Interviewer: The target is an Enterobacter acetyltransferase of the GNAT family: MTLRIRQATGADSTLLSELGYRIYPAHFQHLWVSDAEMKDFLDGEYALSVLEQSLKENAVSWYVAETDRPVGFMKVTWEALLPETDKKGVLLNKLYLDPAETGKNYGQMMFNSITDMARSGGKDYFWLEVLEQNAGAYRFLPEAGHALR

The starting design is a 93-residue minibinder: MKFKEDGKKYRFESEEKDNKLIIILSVDGKKVNEYIITPKAIEIPLFKSKIVFNVLKALAVKYLKATGKYSEEYNLDVDDLGIDSDQFKPPKR

The predicted pose of the binder on its target:
């Protein structure tokens, strides 16, 4: 199946809500001490009313990644200030792939779509943050970085 | 808001300038590494974190595609890109 990435509209608010409430816990639920606190975070990010409002904001864009069905989504803020600096650039707020769809290069295609749009818009500064948990040793580098096996 | 383990917040900043990609990696607000990627070569050190390694890999692949240096033999799948920059933002008053 060919992956497509399309900009979401207000008509996608229910879809994005379903995707967020389902996919976020697949990545992060095991890291939370309190399921109630995780639910509060989810409600603040993915409740239908929150998404309806976010989809009206000009500075923020949402994208759906799909084949014959939705497989992931992204949220981007096109002009975000890096905290404690005067540096502005594209913030990748969210990039989520359905865990059932790994191993097909979709994550890289989704990431490239956002960075290609940033470059086309003249944005040469880009930032993101992630929560890291130690899961093991990884010995491979990207092939451009002379990957070790 | 509390996670079960002392998880580290990683920040990646990337900037394309002067025909190179510069990646700055910060941990809990403190810069710890800088990577300079050119069309000719890149080396990225080993990480114990799948997500940190996958983000570095994703950035490198996108840059190589943009400069015409990407090869299908370099196509390393990026698993589990659960990126959520918003989970670290302070709550509003």
């Amino acid at each position: 199946m060919t992956l497509r990435i399309r900009q979401a509209t207000g008509a996608d608010s229910t879809l994005l809500s379903e995707l967020g409430y389902r996919i976020y816990p697949a990545h992060f639920q095991h890291l939370w001490v309190s399921d109630a606190e995780m639910k509060d975070f989810l409600d603040g990010e993915y409740a239908l009313s929150v998404l309806e409002q976010s989809l009206k904001e000009n500075a923020v864009s949402w994208y759906v990644a799909e084949t014959d069905r939705p497989v992931g989504f992204m949220k981007v803020t096109w002009e975000a200030l890096l905290p404690e600096t005067d540096k502005k650039g594209v913030l990748l707020n969210k990039l989520y792939l359905d865990p059932a769809e790994t191993g097909k290069n979709y994550g890289q295609m989704m990431f490239n779509s956002i960075t290609d749009m940033a470059r086309s818009g003249g944005k040469d500064y880009f930032w993101l943050e992630v929560l890291e948990q130690n899961a093991g040793a990884y010995r491979f580098l990207p092939e451009a970085g002379h990957a070790l096996r | 808001m509390k996670f079960k383990e002392d998880g580290k917040k990683y920040r990646f900043e990337s900037e394309e300038k002067d025909n190179k990609l510069i990646i700055i990696l910060s941990v809990d607000g403190k810069k710890v590494n800088e990577y300079i990627i050119t069309p000719k070569a890149i080396e990225i050190p080993l990480f114990k974190s799948k997500i940190v390694f996958n983000v570095l890999k994703a950035l490198a692949v996108k840059y190589l595609k943009a400069t015409g240096k990407y090869s299908e033999e370099y196509n390393l799948d990026v698993d589990d890109l659960g990126i959520d920059s918003d989970q670290f933002k302070p709550p509003k008053r």

How does it sit?

Designer: Binder strand Y10 to S14 pairs with target strand F126 to V130, and a binder helix rests against target L128, F111 and Q108. The binder's I83 to F88 loop runs along target L92 to Y96 and nearby residues, while its N-terminus grips target L31 to V33. All structures and binding changes here are computed, not observed.

Interviewer: The first trial is L59M, in the binder helix, where leucine packs against target F111. Is it beneficial?

Designer: Yes, predicted binding improves, and it becomes the incumbent, the design to beat. M59 keeps target F111 and adds F126 and L128. The longer, flexible side chain probably reaches further into this hydrophobic patch.

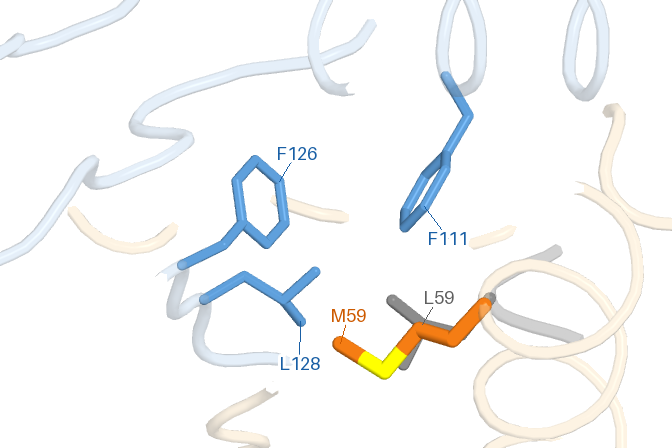
L59M beside target F111, F126 and L128, with the old side chain gray, the new one orange and target residues blue. These views use one predicted model apiece and draw its polar contacts as dashes; the discussion ignores those that don't recur across predictions.

Interviewer: K62A replaces a helix lysine that has no steady target contact in the incumbent. Does it make a weaker binder?

Designer: No, a stronger one in the model, and it carries forward. A62 nestles against target F111, N112 and T115. A small side chain seems to fit here, and it removes a positive charge that started out near target R119.

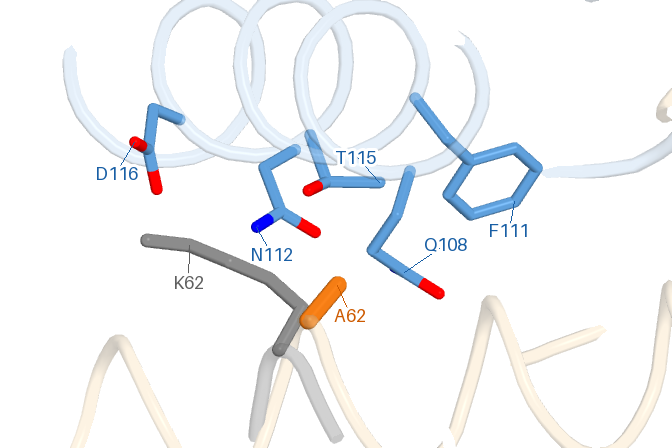
K62A with target Q108, F111, N112, T115 and D116.

Interviewer: L46I/K48R/Q87F changes three loop residues. L46 grazes target L141, K48 grazes target G136 and Y138, and Q87 hydrogen-bonds to target Y24 and touches F41. Does binding improve?

Designer: No, the prediction is far worse, with no reliable pose. Phenylalanine cannot make Q87's hydrogen bond, but no single mutation can be blamed.

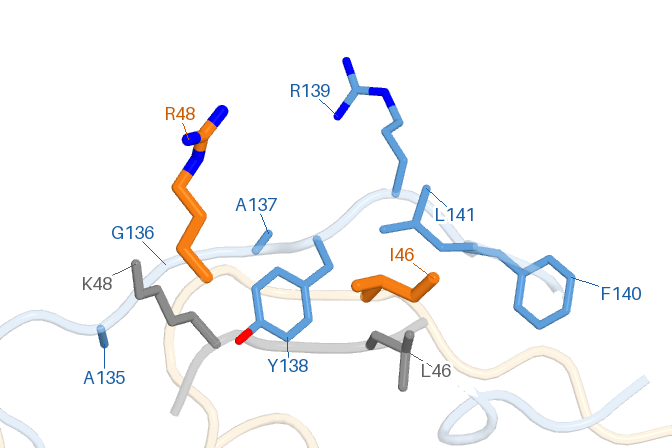
L46I and K48R, overlaid on the earlier pose, near target A135 to L141.

Interviewer: Loop residue V78 makes a backbone hydrogen bond with target Q108. Would V78L compromise the hold?

Designer: Yes, severely, by prediction. The model cannot place the binder with confidence. Leucine could make the same backbone bond, so its size or shape may be the problem.

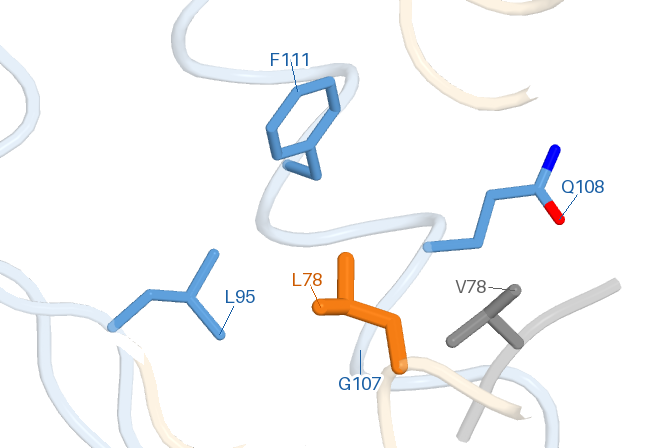
V78L with target L95, G107, Q108 and F111.

Interviewer: A66, in the helix, only brushes target D116 and R119. Can A66F be regarded as beneficial?

Designer: No, it is predicted to be highly detrimental. The pose shifts, F66 finds no steady partner, and binder E13 loses target Y125. The ring may be too bulky for the original arrangement.

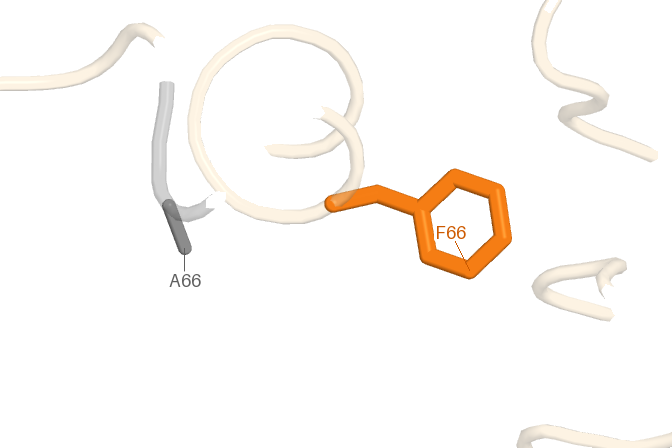
A66F, with the old binder overlaid on the new pose and no target residue near enough to draw.

Interviewer: Next is F12I/L76M/D77T. Strand residue F12 pairs with target L128 and packs against it. In the loop, L76 skims target Q108 and D77 touches target N105. Is this a weaker binder?

Designer: Yes, much weaker in the prediction, with no trustworthy pose. Losing the ring could loosen the paired strand's packing, though the loop mutations may also be responsible.

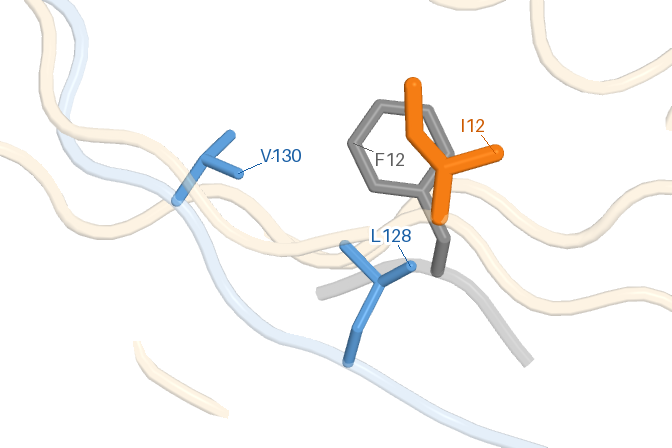
F12I, overlaid on the earlier pose, with target L128 and V130.

Interviewer: A62 sits against target F111, N112 and T115. Does A62S improve binding?

Designer: No, it's predicted to be roughly neutral, so alanine stays. Serine keeps target F111 and hydrogen-bonds to T115, but loses N112. Smallness seems to matter more here than polarity.

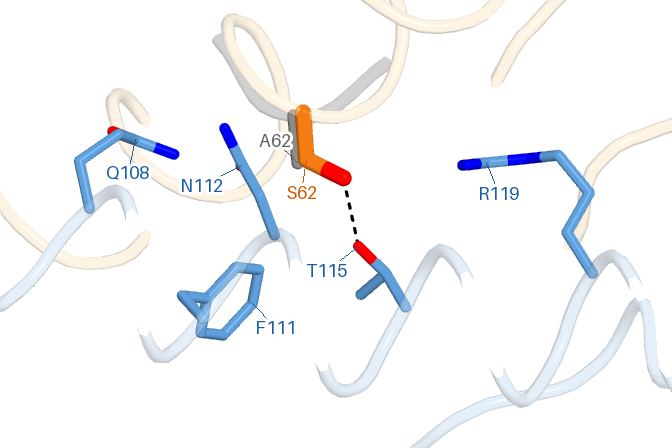
A62S with target Q108, F111, N112, T115 and R119.

Interviewer: Strand residue K9 forms a salt bridge with target E129. Would K9F compromise the hold?

Designer: Unlikely; the modelled hold stays about the same, and the incumbent stands. F9 packs against target L131, which may make up for the lost bridge.

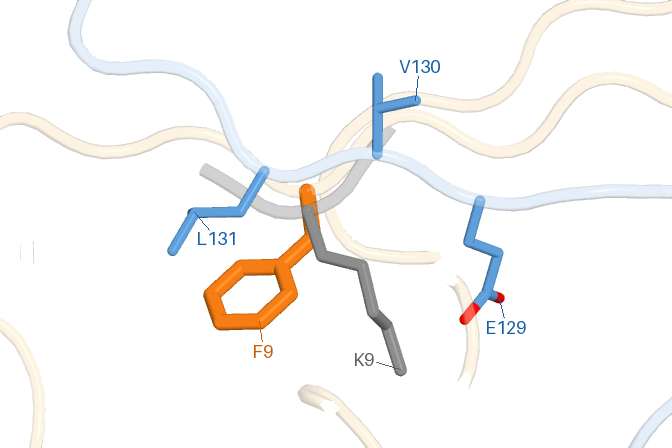
K9F with target E129, V130 and L131.

Interviewer: Consider E16R/K57S/V78S. Strand residue E16 has a salt bridge to target R119 and a backbone bond to D124. Helix residue K57 grazes target Q108, V78's backbone partner. Is the combination beneficial?

Designer: No, predicted binding is far worse. The binder shifts, and none of the three holds a steady contact. R16 could repel target R119, but position 78 has already looked sensitive, so the cause is unresolved.

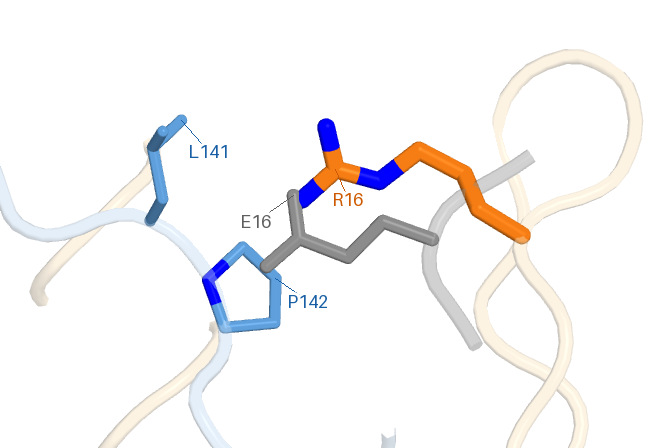
E16R, with the old binder overlaid on the new pose, near target L141 and P142.

Interviewer: F53, in the helix, now only skims target H146. Does F53D weaken the binder?

Designer: No, predicted binding is essentially unchanged, and it isn't kept. D53 merely brushes target Y138. The position seems too peripheral for this drastic swap to matter.

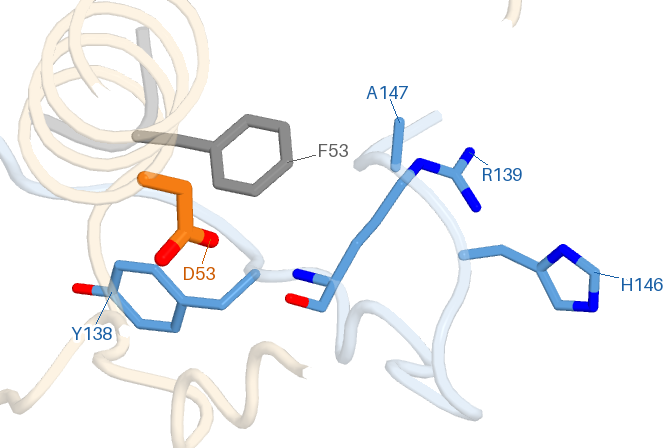
F53D with target Y138, R139, H146 and A147.

Interviewer: Loop residue D84 forms a salt bridge with target K94, hydrogen-bonds to Y96 and packs against Y24, F28 and Y96. Does D84G improve binding?

Designer: No, it makes predicted binding far worse, leaving no dependable pose. Glycine removes the side chain behind those interactions and adds flexibility, so D84 probably anchors the loop.

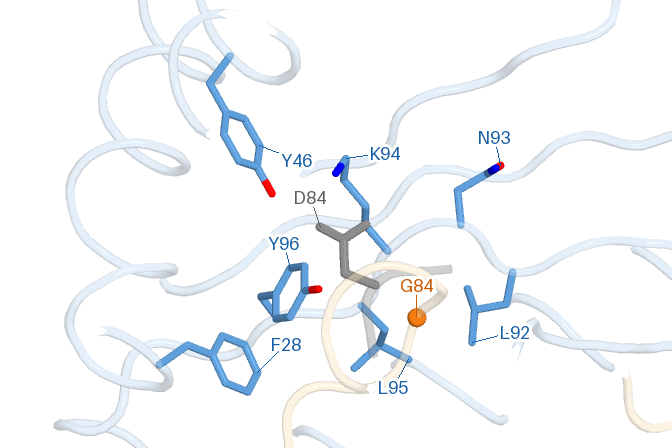
D84G with target F28, Y46 and L92 to Y96.

Interviewer: Helix residue Y63 has only glancing contact with target R119. Would Y63E compromise the hold?

Designer: Yes, the predicted hold weakens, although E63 gains a salt bridge to target R119. Contacts rearrange elsewhere: binder A62 loses target N112, and binder V78 loses its bond to target Q108. Perhaps the tyrosine helps seat the helix.

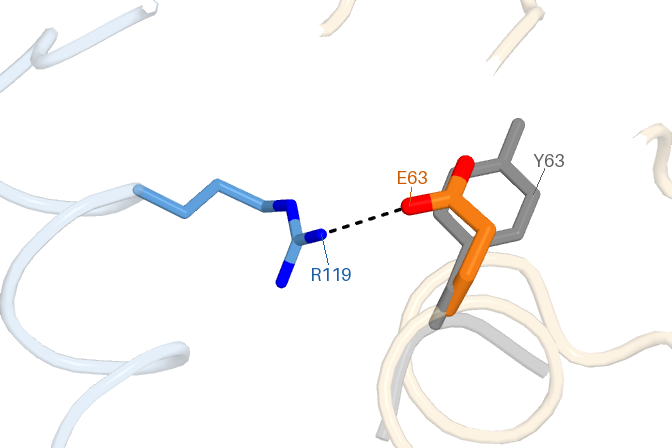
Y63E with target R119.

Interviewer: Strand residue E13 packs against target L82 and Y125, hydrogen-bonding to the tyrosine. Is E13I beneficial?

Designer: No, it is inconsequential in the model, and the incumbent stays. I13 keeps target L82 and trades Y125 for W127, apparently an even exchange of polar for hydrophobic contact.

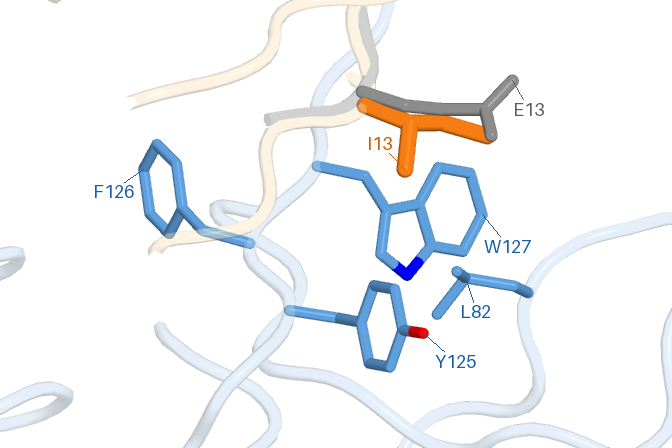
E13I with target L82, Y125, F126 and W127.

Interviewer: E13I/D80T/G82I combines that mutation with two in the loop. D80 grazes target H27, and G82 lightly touches target H27, F28, L95 and Y96. Is the result a weaker binder?

Designer: No, it is predicted to be stronger and becomes the incumbent. Binder I82 packs against target H27, F28, Y96 and L97, I13 again meets target L82 and W127, and T80 has no steady contact. Since E13I alone is neutral, I82 filling the space beside those rings is a plausible explanation, but no trial isolates it.

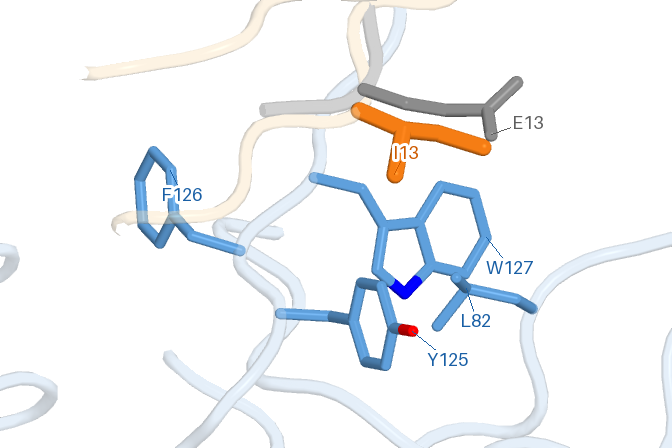
E13I, within the triple mutant, with target L82, Y125, F126 and W127.

Interviewer: F3L/S49D/I83V alters three loop positions. F3 packs against target L31, W32 and L131, and S49 against target E132. I83 touches target L92, L95, F111 and L128, with a backbone bond to L95. Does binding improve?

Designer: No, the prediction is about level, so these aren't kept. L3 loses target L131, and V83 loses target F111 but keeps the rest. D49 sits near like-charged target E132, yet bonds to Q133's backbone. Gains and losses may cancel.

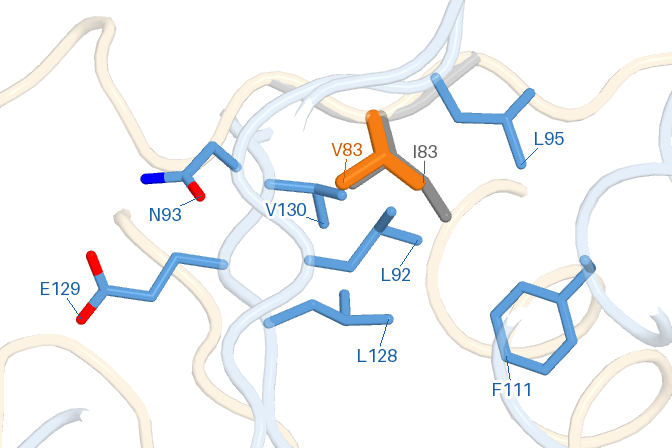
I83V with target L92, N93, L95, F111 and L128 to V130.

Interviewer: Loop residue F88 lies against target E129, V130 and L131. Would F88R compromise the hold?

Designer: Unlikely; the computed hold is similar, and F88 stays. R88 forms a salt bridge with target E129, and binder K9 regains its own, possibly offsetting the lost ring packing.

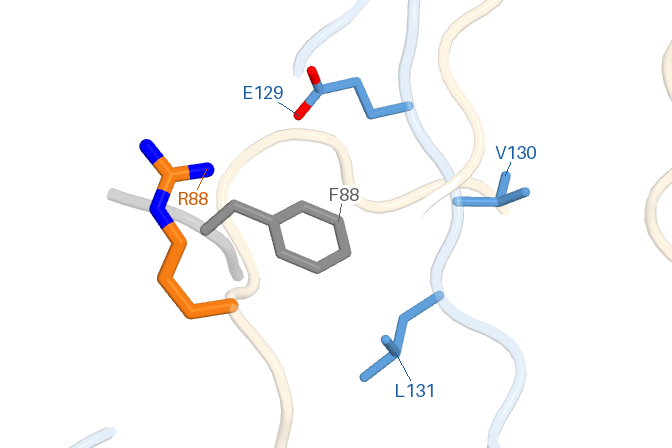
F88R with target E129, V130 and L131.

Interviewer: Strand residue E15 rests on target Y125. Can E15I be regarded as beneficial?

Designer: No, it makes little predicted difference and isn't adopted. Isoleucine touches the same tyrosine, so the charge seems dispensable.

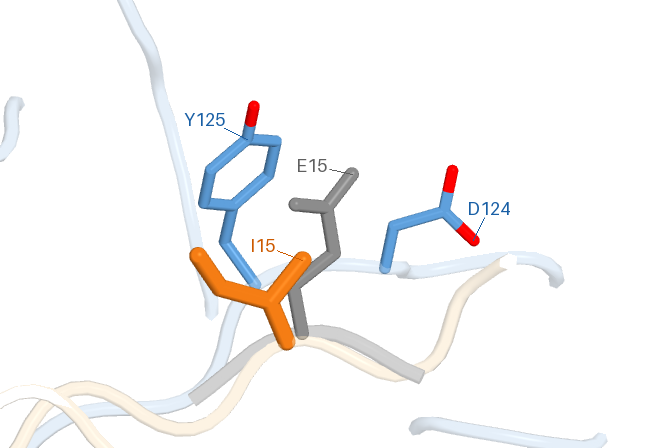
E15I with target D124 and Y125.

Interviewer: Strand residue R11 packs against target P83, W127 and E129, with a salt bridge to the glutamate. Does R11I weaken the binder?

Designer: No, predicted binding holds about level, and the incumbent remains. I11 loses the bridge and target W127 but still touches P83 and E129, suggesting that this bridge contributes little.

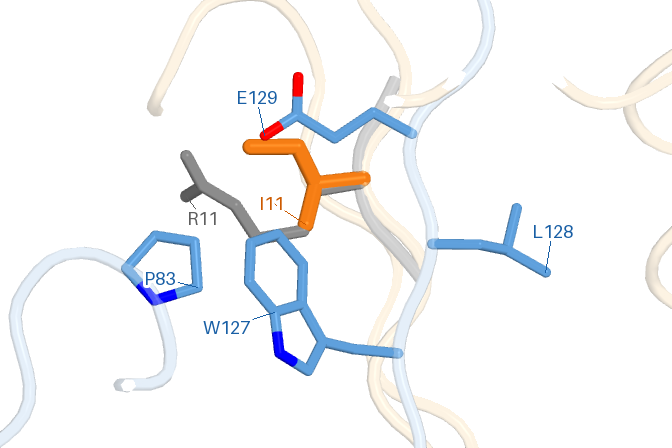
R11I with target P83, W127, L128 and E129.

Interviewer: Which design comes out best overall?

Designer: The one carrying E13I/L59M/K62A/D80T/G82I: MKFKEDGKKYRFISEEKDNKLIIILSVDGKKVNEYIITPKAIEIPLFKSKIVFNVLKAMAVAYLKATGKYSEEYNLDVDTLIIDSDQFKPPKR

It is predicted to bind far better than the starting design, with a confidently modelled interface.

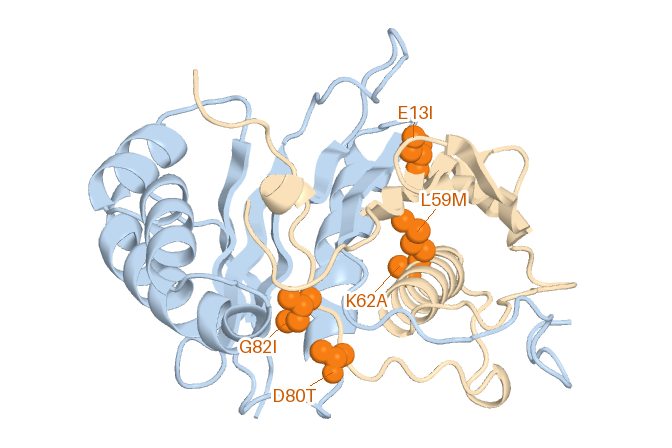
The final complex, with the target pale blue, the binder pale orange and side chains that differ from the start as orange spheres.

Interviewer: What does this target want from a binder?

Designer: The predictions favor a strand paired with target F126 to V130, a helix fitted against target F111, and a loop anchored along target L92 to Y96. In the binder helix, that means a flexible hydrophobe like methionine at 59, alanine or serine at 62, and no large ring at 66. In the loop, they favor V78, a hydrophobe at 83, aspartate at 84 facing target K94 and Y96, and probably isoleucine at 82. Binder positions 9, 11, 13, 15, 53 and 88 tolerate the swaps tried.

Keeping binder F12, E16 and Q87 is prudent, though each changes only alongside other mutations. The predictions argue against enlarging binder V78, stripping D84's side chain, or trading Y63 for a salt bridge. Here, snug packing appears to offer more than added charge pairs.